# Designing a minibinder for a DUF4412 protein

The target was a DUF4412 domain-containing protein from Bacteroidales.

Target sequence: MKKLFLILMVLLSASGLYAVEKTDTLRFVYKLHGQTRKFRYVFEPQSDGGVTLHWGIERNLKWWSGTYAMSSTAMDSGDSLSLLMPEDGNHIKLEDNETFALISRNAYRNLKDSGVFRYDGVEYELLDKDSRCALGALLHARDEEGAEIWILDNAFCPLIWQMTGNPLEIDWKAEVF

Starting binder: MTKKERIAKSMKWKIQFQYQDFKDEMEKAGGSDSEVTKEIHKEFQDALDSLRKLFRRNLPNNDEIFEAIVDEVVNS

A model of the two together, with the target as the first chain:
Amino acid sequence: MKKLFLILMVLLSASGLYAVEKTDTLRFVYKLHGQTRKFRYVFEPQSDGGVTLHWGIERNLKWWSGTYAMSSTAMDSGDSLSLLMPEDGNHIKLEDNETFALISRNAYRNLKDSGVFRYDGVEYELLDKDSRCALGALLHARDEEGAEIWILDNAFCPLIWQMTGNPLEIDWKAEVF
Amino acid sequence: MTKKERIAKSMKWKIQFQYQDFKDEMEKAGGSDSEVTKEIHKEFQDALDSLRKLFRRNLPNNDEIFEAIVDEVVNS
């Protein structure tokens, strides 16, 4: 209840013309190649249009933490996923073409408006399917080779909720805990 | 990005997760004797062997790409 309420307040604040507040702590269990990892994400919008991700990962029964700064260029028009592995205490600015855990605003708008977006050189086409998660509606898309991706339908936080069917069978799936 | 490049990027991510697990186990072992650390190294090599087979199945005759990724991850 309190967690969901804070997320809604951030979304309402983002419609204003003043400072956008941090998201509430988004908590995930990721299932990757038979392993599970607990993650915590807080997305902090910057006044210049960038976003600082405050990440946490549970390793060795302890919470490790750090930040990835996504520039305004990356958030506006980024076209590649950063796969930079979190290391405790790291505060890293990502490349201007890279986002982490999110797709860029341009990619999200393209997906919503045209039914297609391009990321990592892959063109995804929106499927006519109703998909949802604990945080809301998902935009479900697929490429020509059968790789699928689910994007949280939220203009301020278009999270990559799930990916499946890539050639190496890396299944990425978030679940709220 | 080409199909080969996508497979390499995805494999790099899998190898990074295995290497992170290896580093976690080595840290948890913290000064343990050589038998414990030897077993941790073996588990990592076994995980890499499994990924190597998966990579080879998806990109036959490209073993040098896999090994370059391992070197990059371990030495970065």

Every structure here was computed, and every change in binding reflects a model's prediction about the interface rather than a measurement.

## Trial 1: F17W

We began at F17, in the binder's first helix. It had no contacts we could trust, because the starting design could not be placed reliably on the target.

In simulations of the complex, the F17W variant was predicted to bind more favorably, and it became the current lead. W17 rested against the target's L32, R37, F39, I57 and M85. The larger indole ring probably covered enough of this mostly hydrophobic patch to anchor the helix.

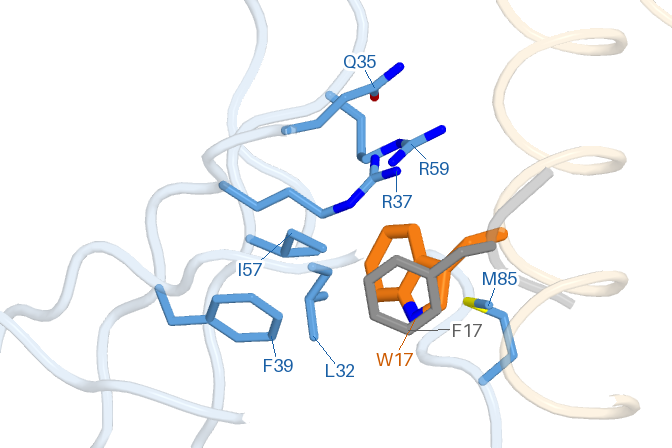
F17W beside target L32, R37, F39, I57 and M85, with the old side chain gray, the new one orange and target residues blue. Dashes in these pictures mark polar contacts in a single prediction; the text counts only contacts that most of the models share.

## Trial 2: R6G + K14R

The binder's R6 lay against target V122. Its K14 touched target H33 and L168 and hydrogen-bonded to the backbone of L168 and E169.

Under R6G + K14R, predicted affinity fell, and the pair was dropped. The binder no longer had a dependable placement. Glycine can loosen a helix, and arginine may not have fitted where lysine met the backbone, but we could not separate the two effects.

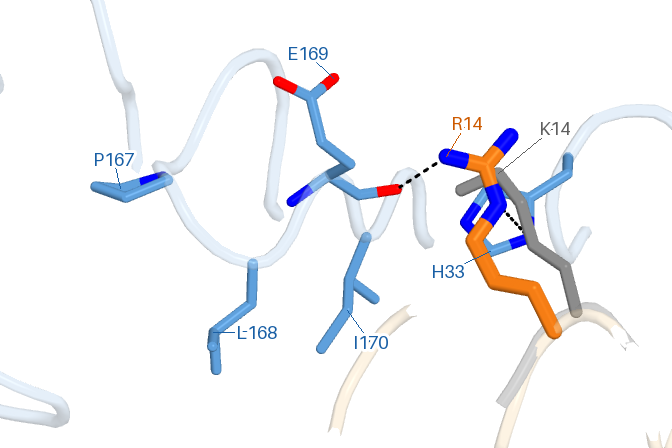
K14R with target H33, L168 and E169.

## Trial 3: K9E + D21I

Here we changed two charged binder residues. K9 formed a salt bridge with target D120, touched L83 and hydrogen-bonded to the L81 backbone. D21 paired with target R37.

When K9E + D21I was introduced, predicted binding was greatly weakened, so the current lead stayed. The model could not settle on a binding arrangement. Either mutation could have been responsible: one put an acid near an acid, and the other took away an arginine's partner.

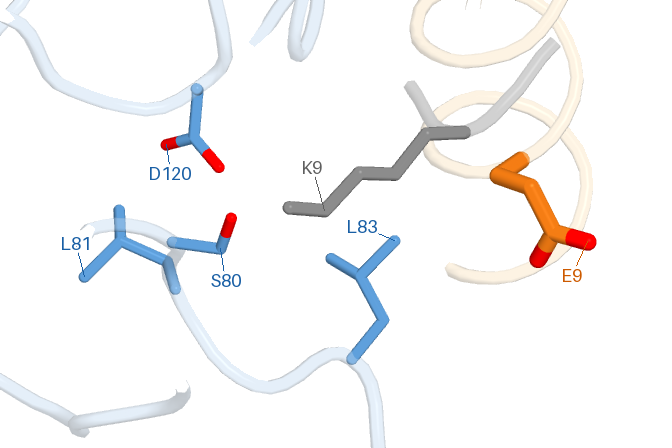
K9E with target L81, L83 and D120.

## Trial 4: W13Q

Next came the binder's W13, whose ring sat against target L83 and I170.

Adding W13Q was expected to make binding much weaker, and it was not kept. Again, no trustworthy complex emerged. In this version of the binder, the helix apparently depended on that hydrophobic contact to stay in place.

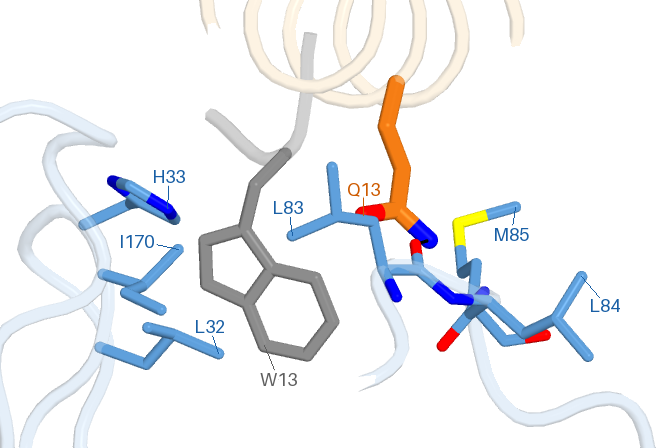
W13Q with target L32, L83 and I170.

## Trial 5: S10Q

One turn earlier on the helix, the binder's small S10 touched only target L168.

S10Q improved predicted binding and joined the current lead. Q10 reached target L83 and I170 as well as L168, so the longer side chain probably filled space that serine had left open. Elsewhere, the binder's Q20 met target M85 and its R57 paired with target E169. In exchange, the binder's K14 lost its bond to the E169 backbone, and W17 slipped off target F39.

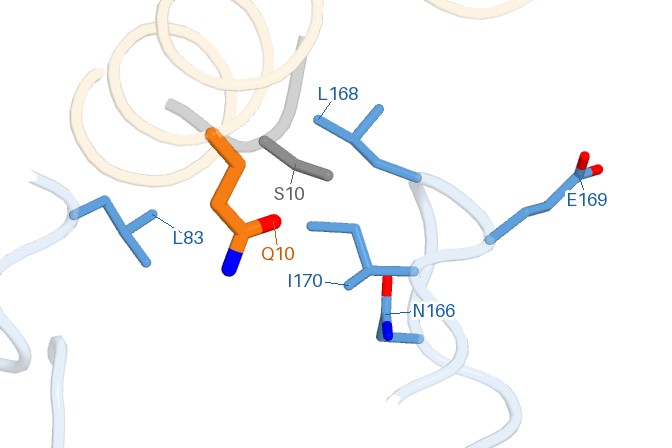
S10Q with target L83, L168 and I170.

## Trial 6: A47R

We now moved to the binder's second helix, where A47 made no lasting contact with the target.

In simulations, the A47R variant was predicted to bind about as favorably as the current lead, and it was set aside. The arginine found no steady partner either, which probably explained the tie. A new hydrogen bond from the binder's Q20 backbone to target R59 brought no evident benefit.

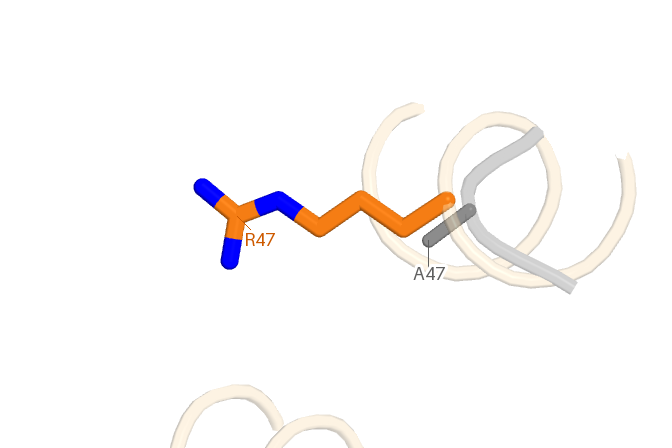
A47R, with no target residue close enough to be drawn.

## Trial 7: W13Q + N58A

By this point, the binder's W13 touched target L32, L83 and I170. Its N58, in the second helix, lay against target P167 and L168 and hydrogen-bonded to the P167 backbone.

Under W13Q + N58A, computed affinity dropped sharply, and neither mutation was kept. Q13 held on to L83 alone, and A58 merely grazed L168. The binder's Q10 also left L83, although its K3 gained a salt bridge with target E145. Losing packing at both mutated sites may have been too costly, but their shares were unknown.

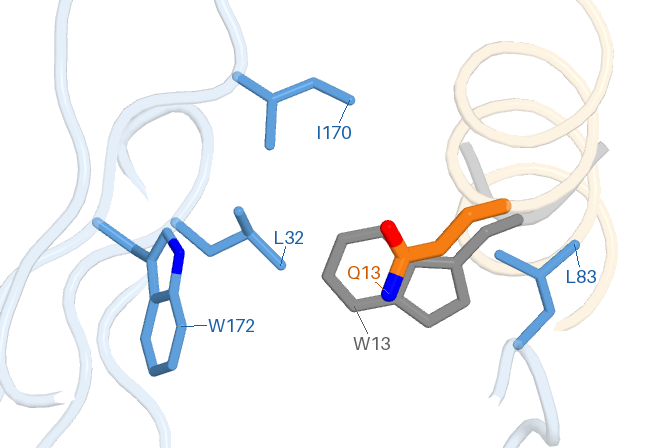
W13Q, shown from the double mutant, with target L32, L83 and I170.

## Trial 8: K28Y + L54K

The binder's K28, in the first helix, just brushed target N60. Its L54, in the second, leaned on target L168 and E169.

When K28Y + L54K was introduced, predicted binding was left essentially unchanged, and the current lead stood. Y28 made no persistent contact. K54 stayed against L168 and formed a salt bridge with E169, while the binder's R57 lost its own bridge to that residue. One charge pair seemed simply to have replaced another. The binder's W17 also regained target F39.

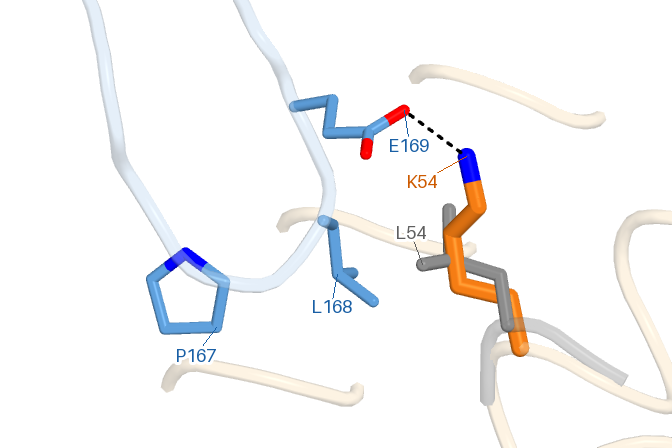
L54K with target P167, L168 and E169.

## Trial 9: R6Q

We returned to the binder's R6, which now rested on target D120 and V122.

Adding R6Q was expected to make binding weaker, and it was dropped. Q6 only skimmed V122, and the binder's Q10 lost target L83. New links from binder K3 to target E145 and from binder W13 to the target's L83 backbone did not compensate. Arginine's length and positive charge probably suited the surface around the acidic D120.

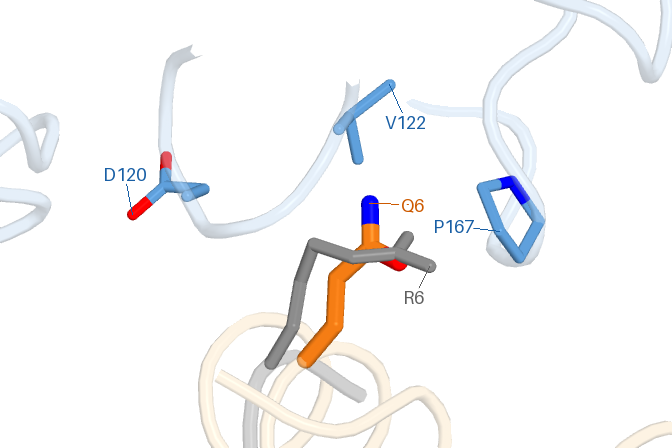
R6Q with target D120 and V122.

## Trial 10: W17I

The binder's W17 was at this stage in contact with target R37, I57 and M85.

W17I had little effect on predicted binding, and the current lead kept its tryptophan. I17 touched only M85, while the binder's Q10 and Q20 lost target L83 and M85, respectively. The contacts did not explain why so much could be given up at so little cost.

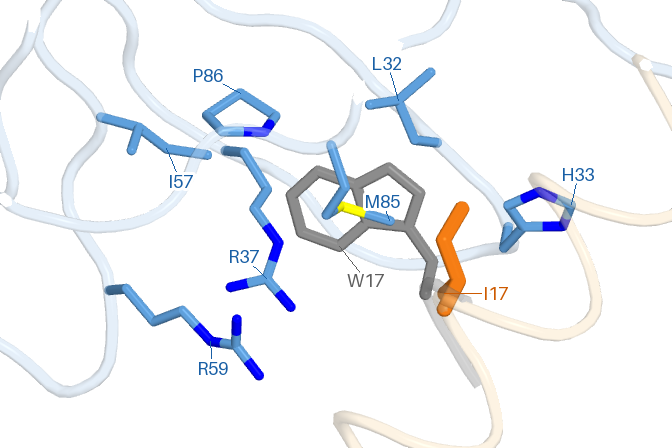
W17I with target R37, I57 and M85.

## Trial 11: I7F + W13Q

The binder's I7 lay against target P167 and L168, and its W13 still sat on target L32, L83 and I170.

In simulations, the I7F + W13Q variant was predicted to bind more favorably, and it became the current lead. F7 rested on L168, while Q13 touched target L83 and L84 and hydrogen-bonded to the L83 backbone. The binder's K9 traded its bond to the target's L81 backbone for salt bridges with E95 and E98, and binder Q10 gained a hydrogen bond to target D120. Binder M1 and R6 let go of target D120 and V122, respectively.

Why did W13Q fare differently this time? The helix may have settled into a slightly different position, where glutamine's amide could reach the backbone. Neither mutation was tested alone in this background, so the credit belonged to the pair.

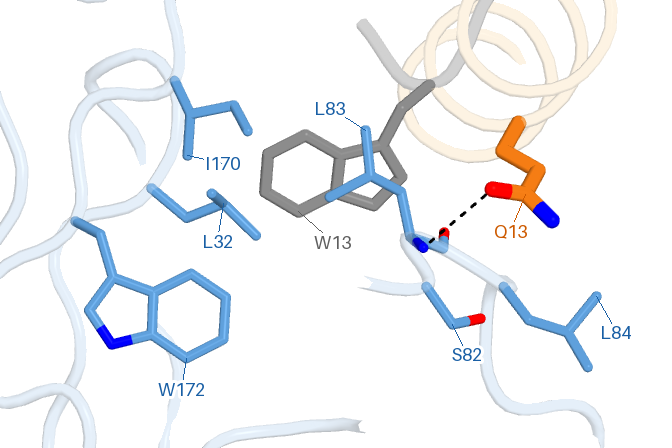
W13Q, shown from the I7F + W13Q variant, with target L32, L83, L84 and I170.

## Trial 12: A47R

We revisited the binder's A47, which still had no steady partner on the target.

Under A47R, predicted affinity hardly moved, and alanine stayed. This time R47 hydrogen-bonded to the backbone of target H33. A bond at the edge of an interface competes with water, which may be why it added so little.

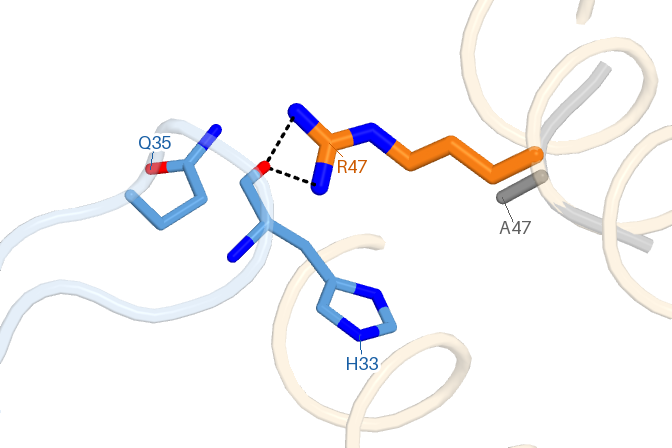
A47R with target H33 and Q35.

## Trial 13: Q20D

Back on the first helix, the binder's Q20 nestled against target R59, W64 and M85.

When Q20D was introduced, predicted binding was severely weakened, and the mutation was discarded. The binder's position became uncertain. An acid beside R59 might have looked attractive, but aspartate was probably too short to replace glutamine's packing, and it also favors helices less.

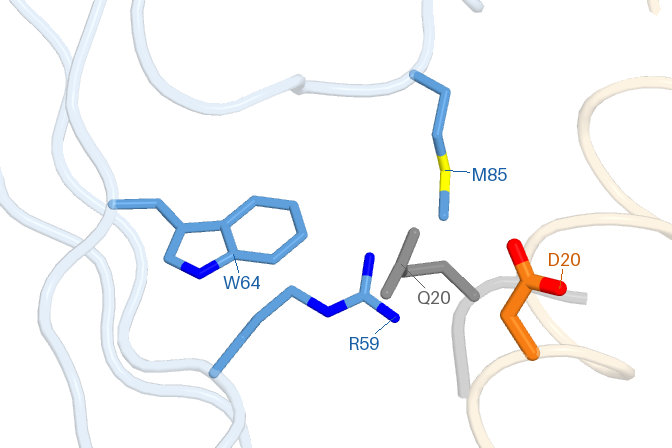
Q20D with target R59, W64 and M85.

## Trial 14: D24T

One turn further along, the binder's D24 lay against target R59 and formed a salt bridge with it. Its backbone also hydrogen-bonded to target N60.

Adding D24T was expected to make binding far weaker, so aspartate remained. T24 made only glancing contact with R59 and N60. Without the negative charge, this end of the helix probably lost its hold on the arginine.

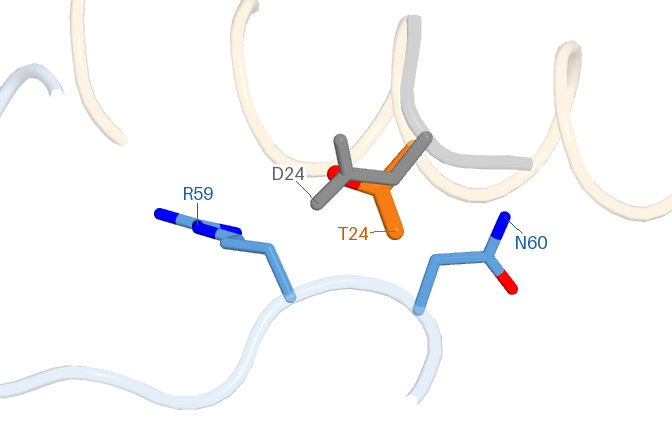
D24T with target R59 and N60.

## Trial 15: Q20E + D21E

The binder's Q20 touched target R59, W64 and M85, while its neighbor D21 formed salt bridges with both target R37 and R59.

Q20E + D21E weakened predicted binding and was not kept. E20 retained M85 and gained a salt bridge and a backbone hydrogen bond with R59, but it lost W64. E21 kept R37 and touched target Q35, but gave up R59. The binder's D24 shifted its packing from R59 to target N60. Together, the glutamates may have disturbed an already well-fitted arrangement around R59.

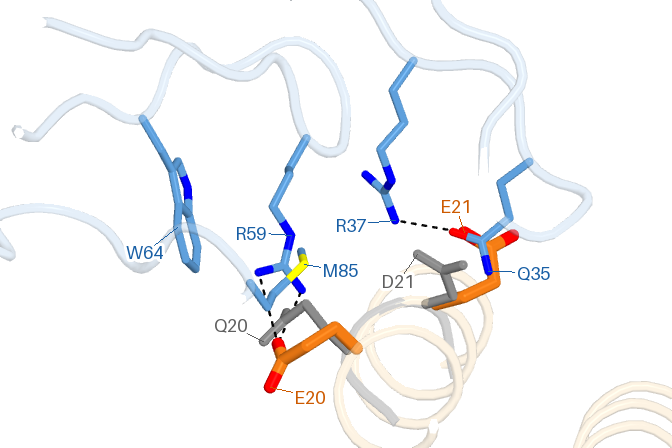
Q20E + D21E with target Q35, R37, R59, W64 and M85.

## Trial 16: E25A

The binder's E25 sat right next to D24 but had no consistent contact with the target.

In simulations, the E25A variant was predicted to bind about as favorably as the current lead, and it was not adopted. A25 also stayed clear of the target, suggesting that this position faced solvent and its charge mattered little.

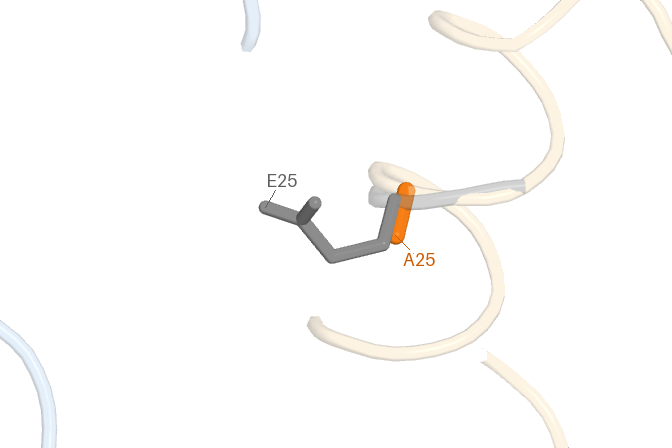
E25A, with no target residue near enough to be drawn.

## Trial 17: W17M

The binder's W17 now spread across target L32, R37, F39, I57, M85 and P86, and it hydrogen-bonded to the L83 backbone.

Under W17M, predicted affinity fell steeply, and tryptophan stayed. The model found no convincing placement for the variant. Methionine offered neither the broad ring nor its hydrogen-bond donor. Isoleucine had been tolerated while the binder still carried W13, so the interface may have come to rely more on W17 once that other tryptophan was gone.

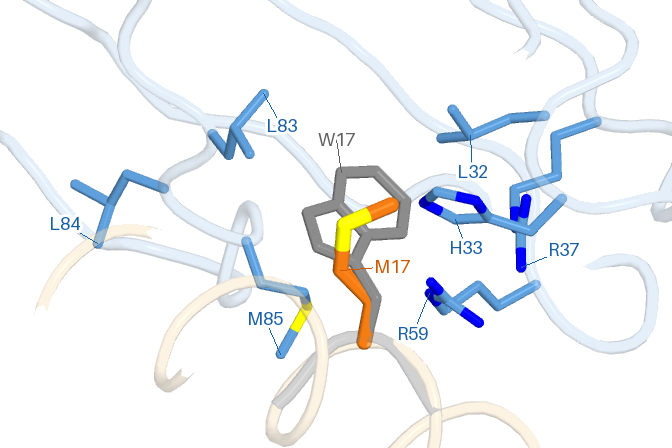
W17M, laid onto the earlier design's pose, with target L32, R37, L83 and M85.

## What the predictions favored

The best design carried I7F + S10Q + W13Q + F17W. It was predicted to bind far better than the start, with a confidently modelled interface.

Final binder: MTKKERFAKQMKQKIQWQYQDFKDEMEKAGGSDSEVTKEIHKEFQDALDSLRKLFRRNLPNNDEIFEAIVDEVVNS

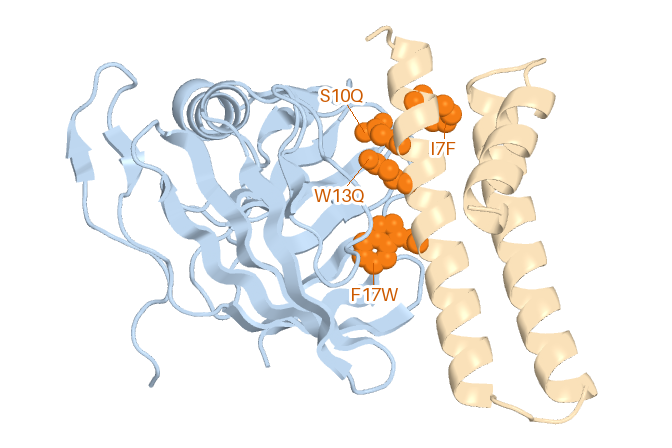
The whole final complex, with the target pale blue, the binder pale orange and side chains that differ from the start as orange spheres.

The predictions favored an interface carried by the binder's first helix. At its center was tryptophan at position 17, covering the target patch around L32, F39, I57 and M85. On one side, glutamine at 20 packed against target R59, W64 and M85, and aspartates at 21 and 24 met the target's arginines, R37 and R59.

On the other side, the models favored glutamine at binder position 10, near target L81, D120 and L168. Glutamine at 13 was favored only in the company of phenylalanine at 7. Lysines at 9 and 14 served the target's acidic E95 and E98 and its L168 and E169 backbone, respectively, though neither was tested alone. The second helix contributed L54 and R57 beside target E169.

The predictions argued against methionine at binder position 17, aspartate at 20, glutamates at both 20 and 21, and removing the charge at 24 or, in an earlier lead, at 6. Changes at 25 and 47 offered little. Above all, this target appeared to want a broad aromatic anchor flanked by well-matched charges and hydrogen bonds, with each side chain chosen in light of its neighbors.